Client: My target is an InaA family lipopolysaccharide kinase protein from Aliarcobacter: MYTFFKKSKAQKSYEYALKINEFTPKPIGFIEFYKYGLLDESYFLSEKFDYNFTIREPLLDINFPNKNEILKSFAKFTFDLHQAGIFHFDYSPGNILIKEENNNFIFKIVDINRMKFFDLELDDRLKNFSKLWAKDDDLKIIIKEYAKFLKVDENELITRAINFSHKHKAKINLKKRLKGKKVVD

My starting design is a 69-residue minibinder: MAKTYWFRDKDGKLYKIPAESLEDPEELPDGGSEDITGFDEDGEELTVTMTKIPLEDIEELEEEEEEEE

Co-folded model of the target and the binder:
């Protein structure tokens, strides 16, 4: 077995994009460049998805147009993703692309080479929202809508999701203080 | 003679990407993306997103959190 014959992350990105289909921009292929027999650079190629913004913009701007509708649609998108057994390891705002089209919001995820595929437990589902850095009020909107699709009590889910979000923020902010970096709440 | 890379997606659509579109005169950081110009089977211009993929796993990210920026 030769190490340079293992699947690259670029190949994995292509294969995962094929597997998750419409949840991500359409894959075209991948290309690898070798130097002295060793992988030097690799690239993943996809169709341009003409998105208008990411989930970051509605999460940062209290007055963003159609914010509540976008957050509810995002909850549905995330539910569908989870129902398909897809766990995006880096579910952060920059990786969630949104296109506004004919009274609809179309979502696609990027940065997919680290995804995992399994039947998600409730805690897995709720932890996935933690990297959004959403304010509590926005997270409540998202989880309230998400809970409708699971047909479970929204108050318990909201409490648990907020706790996971606060734990994530606290961990990152502690590390930033230890490194002397700016703290973001 | 210009070199061209060809890709065919799962639906059979052909993408012809000139080698110069794949050249990166500016450094593209790991995970970074840029739009490049390609052409379809009929010679019509189309836009392809090229994403640079890290060579190594995101090792011991005890700090996966440091990447959310």
């Amino acid at each position: 077995m030769y190490t340079f014959f293992k699947k690259s992350k670029a190949q994995k990105s292509y294969e995962y994009a094929l597997k998750i289909n419409e949840f991500t921009p359409k894959p075209i292929g991948f290309i690898e460049f070798y130097k002295y027999g060793l992988l030097d650079e690799s690239y993943f190629l996809s169709e341009k998805f003409d998105y208008n913004f990411t989930i970051r913009e509605p999460l940062l701007d209290i007055n963003f147009p159609n914010k509540n509708e976008i957050l509810k649609s995002f909850a549905k998108f995330t539910f569908d993703l989870h129902q398909a057994g897809i766990f995006h390891f880096d579910y952060s705002p920059g990786n969630i692309l949104i296109k506004e089209e004919n009274n609809n919001f179309i979502f696609k995820i990027v940065d997919i080479n680290r995804m995992k595929f399994f039947d998600l437990e409730l805690d897995d589902r709720l932890k996935n929202f933690s990297k959004l850095w959403a304010k509590d009020d926005d997270l409540k909107i998202i989880i309230k809508e998400y809970a409708k699709f699971l047909k479970v009590d929204e108050n318990e889910l909201i409490t648990r999701a907020i706790n996971f979000s606060h734990k994530h923020k606290a961990k990152i902010n502690l590390k930033k203080r230890l490194k002397g970096k700016k703290v973001v709440d | 003679m210009a070199k061209t890379y060809w890709f065919r997606d799962k639906d059979g659509k052909l993408y012809k990407i000139p080698a110069e579109s794949l050249e990166d005169p500016e450094e593209l950081p790991d995970g970074g993306s840029e739009d490049i110009t390609g052409f379809d089977e009929d010679g019509e211009e189309l836009t392809v997103t090229m994403t640079k993929i890290p060579l190594e796993d995101i090792e011991e990210l005890e700090e996966e959190e440091e990447e959310e920026e």

How does it sit?

Consultant: Every structure and outcome here is computed, and none is measured. The binder's fourth strand pairs with a target strand, T49, T51 and I53 making backbone hydrogen bonds to the target's S46, F44 and S42. Binder F7, Y15, V48 and M50 cover a hydrophobic patch formed by target I28, I31, Y43 and L45. Around it, binder aspartates form salt bridges with target K9, K26 and K48.

Client: Take M50V/I53H/L55P first. On the fourth strand, M50 rests on target Y43 and L45, and I53 on K9, A10, Y43 and F44. Loop residue L55 lies against L39, D40 and E41.

Consultant: The modelled interface improves, and this becomes the baseline. V50 keeps methionine's partners, H53 retains target K9, A10 and the pairing with S42, and P55 keeps only D40. Binder I17 and L22 now reach target L45 and Y43. Valine suits strands and proline stiffens loops, but no single edit can be credited.

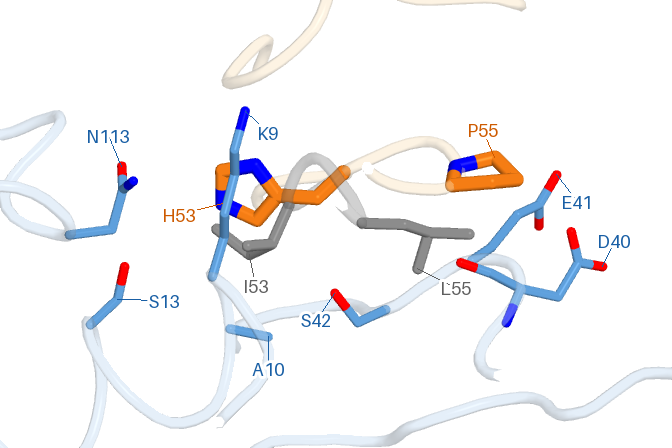
I53H and L55P near target K9, A10, D40 and S42, with old side chains gray, new ones orange and target residues blue. In every panel, a dashed line is a polar contact in that particular model; a bond that most other predictions lack is treated as absent in the text.

Client: What about E64F? This glutamate in the second helix has a salt bridge to target R114.

Consultant: It ranks about level, so the baseline stays. The ring lies against target F89 and R114, perhaps just compensating for the lost charge pair.

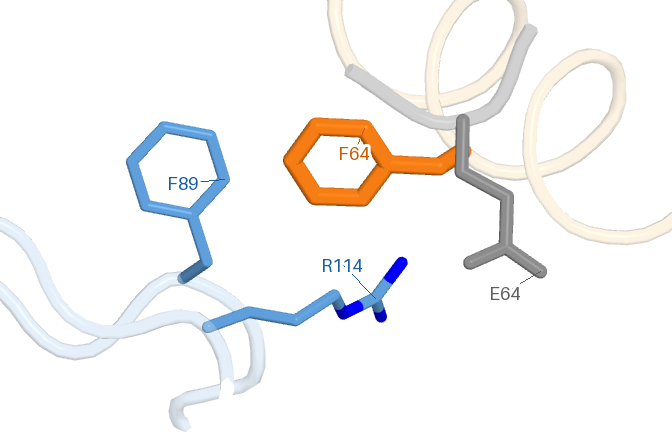
E64F beside target F89 and R114.

Client: And P25A, where a proline in the first helix grazes target Y43?

Consultant: Computed binding goes up, and the edit is kept. A25 settles against Y43, although binder L22 loses that ring and V50 loses target L45. Alanine favors helices, and its methyl may fit the ring more comfortably.

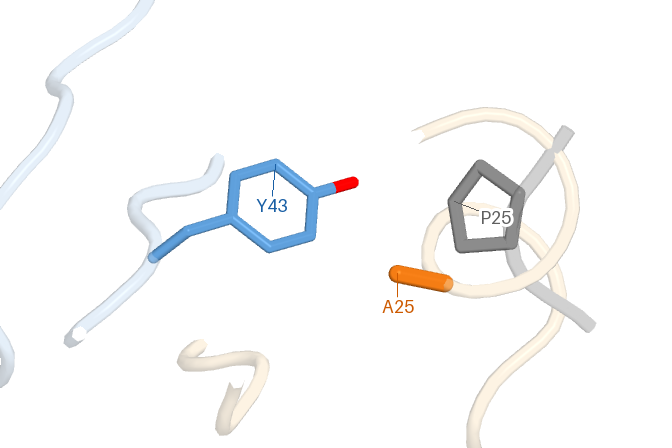
P25A beside target Y43.

Client: How does K16D/T49A/V50S fare? K16, on the second strand, has no lasting target contact, T49 pairs with target S46, and V50 leans on Y43.

Consultant: It ranks far worse and is dropped. No reliable pose emerges, so there are no new contacts to read. Aspartate and alanine are poor strand formers and serine removes hydrophobic surface, but this variant cannot separate those effects.

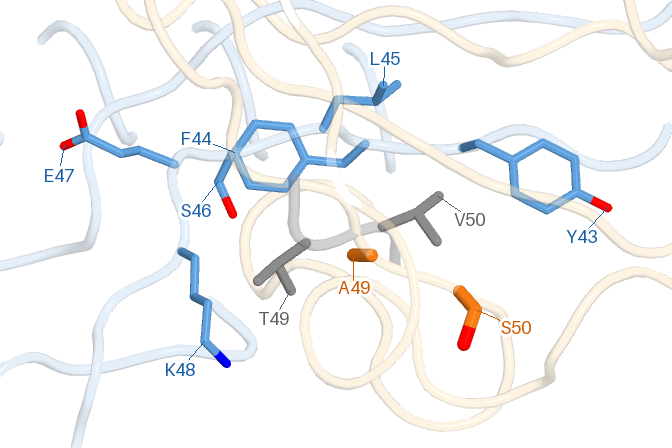
T49A and V50S laid onto the earlier design's pose, beside target Y43 through K48.

Client: E26, in the first helix, only brushes target E41 and Y43. What does E26S do?

Consultant: It is predicted to be harmless, with no gain, so we keep glutamate. Serine is just as peripheral, and binder E56 slips off target K9. Removing an acid near E41 apparently matters little.

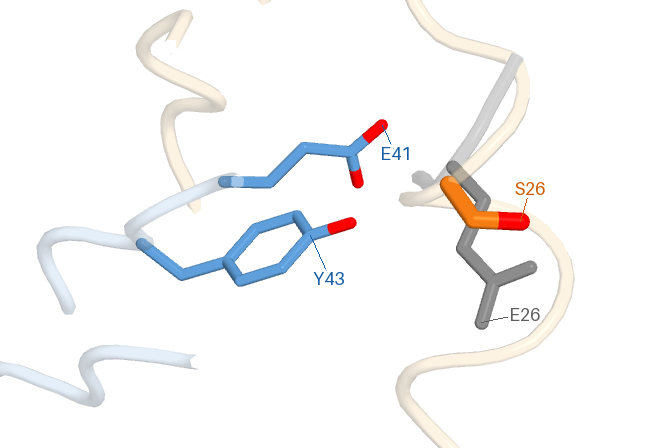
E26S near target E41 and Y43.

Client: And E67A? That glutamate, late in the second helix, skims target K171.

Consultant: Computed binding holds steady, as does the baseline. Alanine finds no regular partner, and binder E56 again leaves target K9. So faint a touch on K171 probably contributes little.

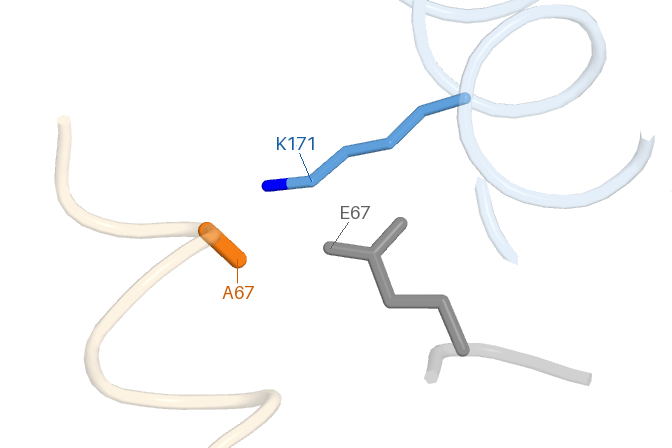
E67A near target K171, with the old binder laid onto the new pose.

Client: What happens with V48Y? This fourth-strand valine sits on target I28 and L45.

Consultant: The modelled interface deteriorates sharply, and valine stays. Tyrosine touches I28 but loses L45. Binder E56 reaches target K6 and E63 pairs with R114, without making up for it. The large ring probably cannot fit where a compact side chain nestles beside the paired strands.

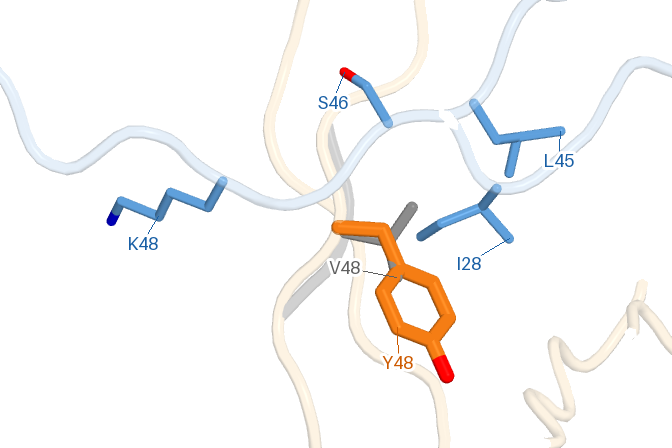
V48Y among target I28, L45, S46 and K48.

Client: P54 is in the loop just past the fourth strand, scarcely meeting target D40. How about P54L?

Consultant: That edit is predicted to be helpful and joins the baseline. L54 makes a backbone hydrogen bond with target K9 and rests against E41. Releasing proline's constraint may let the loop settle into that bond, while leucine covers the nonpolar stem of E41.

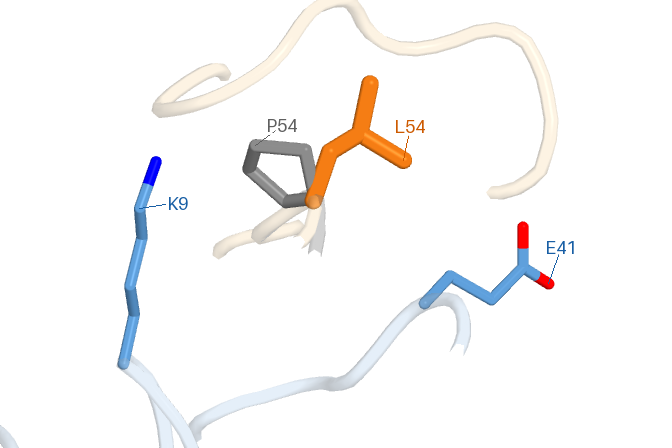
P54L with target K9 and E41.

Client: What of D35N/E56Q/E60K? D35, on the third strand, forms a salt bridge with target K48. Loop residue E56 touches target K9, and E60, in the second helix, pairs with its charge.

Consultant: The ranking hardly moves, so none is adopted. N35 still touches K48 without the salt bridge, while Q56 and K60 disengage. Binder T51 gains target F44, but V48 loses L45 and L54 loses E41. These charge pairs seem dispensable, perhaps because water competes for exposed charges.

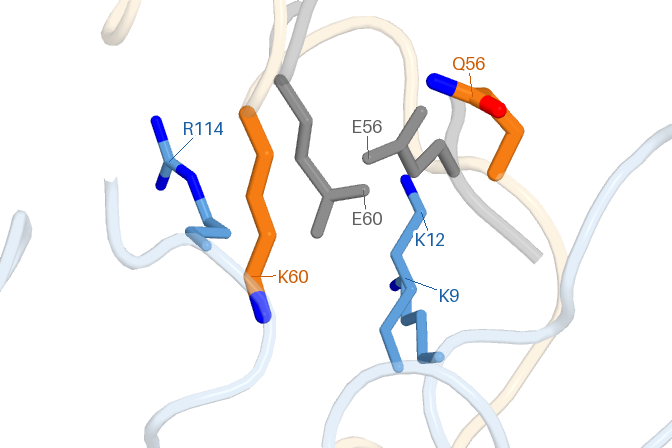
E60K and E56Q near target K9, K12 and R114.

Client: And V50S alone, replacing the valine against target Y43?

Consultant: It underperforms badly in silico and is discarded. Serine makes only glancing contact with target Y43, F44 and L45. Binder I17 loses L45, and L54 loses its hydrogen bond to K9. Binder Y15 gains a hydrogen bond to target E47, but D9 also comes close to that like charge. A small polar group probably leaves the hydrophobic patch poorly covered, which could also account for the K16D/T49A/V50S result.

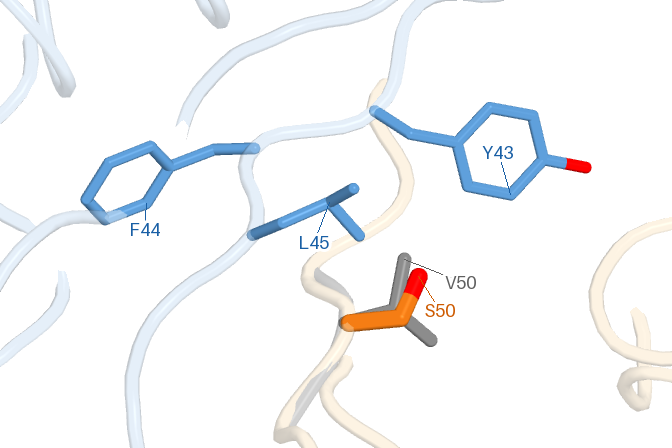
V50S beside target Y43, F44 and L45.

Client: In the current baseline, E64 lies against target F89. What does E64S give?

Consultant: There is no real change in rank, and glutamate remains. Serine only grazes target F89 and R114, while binder D11 adds contact with K26. With acidic, aromatic and small polar residues faring alike, this position seems permissive.

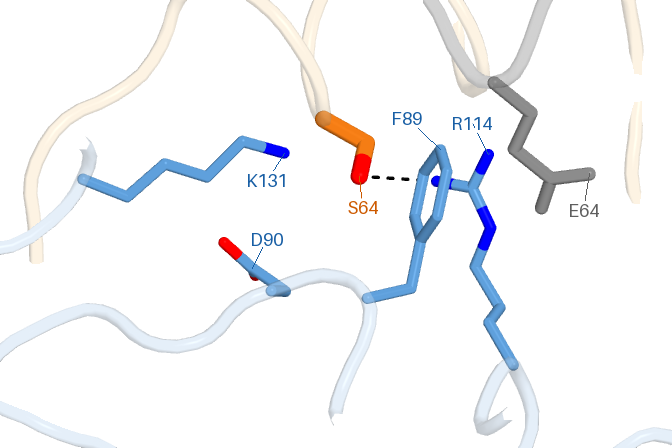
E64S near target F89, D90, R114 and K131, with the old binder laid onto the new pose.

Client: How about D35S, replacing the aspartate paired with target K48?

Consultant: The prediction is neutral, leaving the baseline untouched. Serine hydrogen-bonds to K48, and binder V48 loses target L45. As with asparagine, an uncharged polar group appears sufficient.

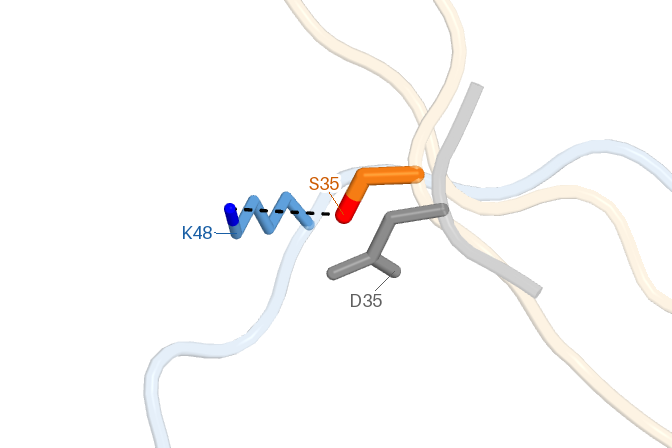
D35S with target K48.

Client: Y5, on the first strand, rests on target I31. Does Y5F matter?

Consultant: It performs much the same in silico and isn't carried forward. Phenylalanine keeps the I31 contact, suggesting that the hydroxyl adds little to what the ring provides.

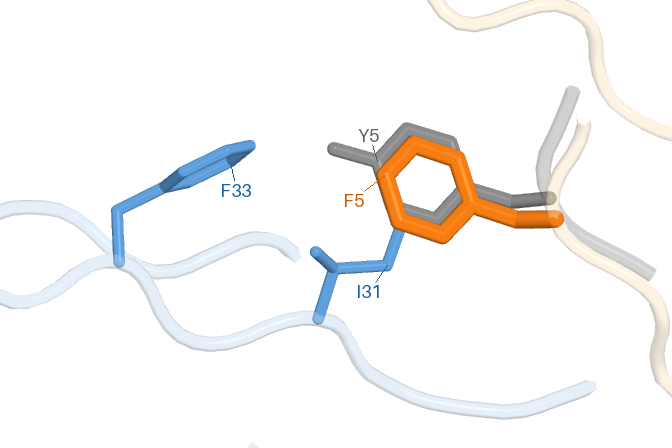
Y5F near target I31 and F33.

Client: And E68Y, at the end of the second helix, where glutamate just reaches target F89?

Consultant: The modelled interface is no better or worse, so E68 stays. Tyrosine lies against target F89 and K116. The contacts don't explain why that brings no benefit.

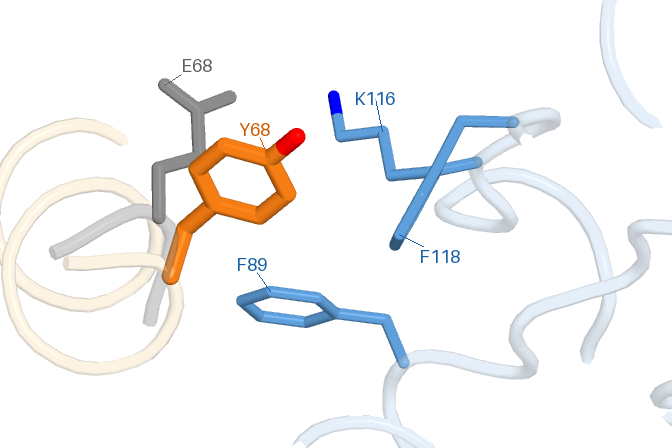
E68Y near target F89, K116 and F118.

Client: What about Y15L/T47E/K52A? Y15, on the second strand, covers target I28. On the fourth, T47 touches target K48, and K52 lies along E41 and Y43, forming a salt bridge with E41.

Consultant: Computed binding goes down steeply, so the baseline stands. L15 keeps I28, E47 adds a salt bridge to target K48, and A52 keeps Y43 but loses E41. Binder L54 also leaves E41, while T51 and H53 gain target F44 and N113. Losing the lysine's bridge or the tyrosine's broad ring could be responsible, but neither is isolated.

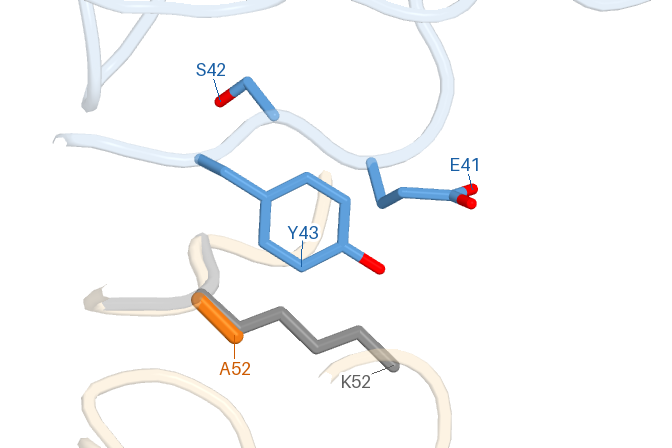
K52A beside target E41, S42 and Y43.

Client: Which design comes out best overall?

Consultant: The one carrying P25A/M50V/I53H/P54L/L55P, which ranks far better than the start and has a confidently predicted interface: MAKTYWFRDKDGKLYKIPAESLEDAEELPDGGSEDITGFDEDGEELTVTVTKHLPEDIEELEEEEEEEE

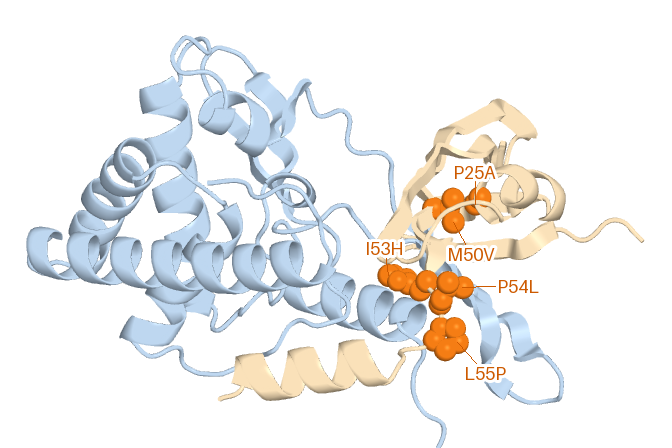
The final complex, target pale blue and binder pale orange, with side chains that differ from the start as orange spheres.

Client: So what does this target want from a binder?

Consultant: The predictions favor a strand paired with target S42, F44 and S46 through binder positions 53, 51 and 49, beside hydrophobic cover for target I28, I31, Y43 and L45. Binder position 48 suits a compact hydrophobic residue and position 50 a nonpolar one, with valine serving at both. Avoid tyrosine at 48 and serine at 50.

They also prefer alanine to proline at binder position 25, against target Y43, and leucine to proline at 54, by target K9 and E41. Either aromatic ring serves at 5. Binder F7 and I17 complete the hydrophobic cover, though neither is varied. Keeping binder Y15, T47 and K52 is prudent, since changing them together is predicted to be very harmful. The edits to binder acids at 26, 35, 56, 60, 64, 67 and 68 leave computed binding about level, so the fit along the paired strand and hydrophobic patch deserves attention first.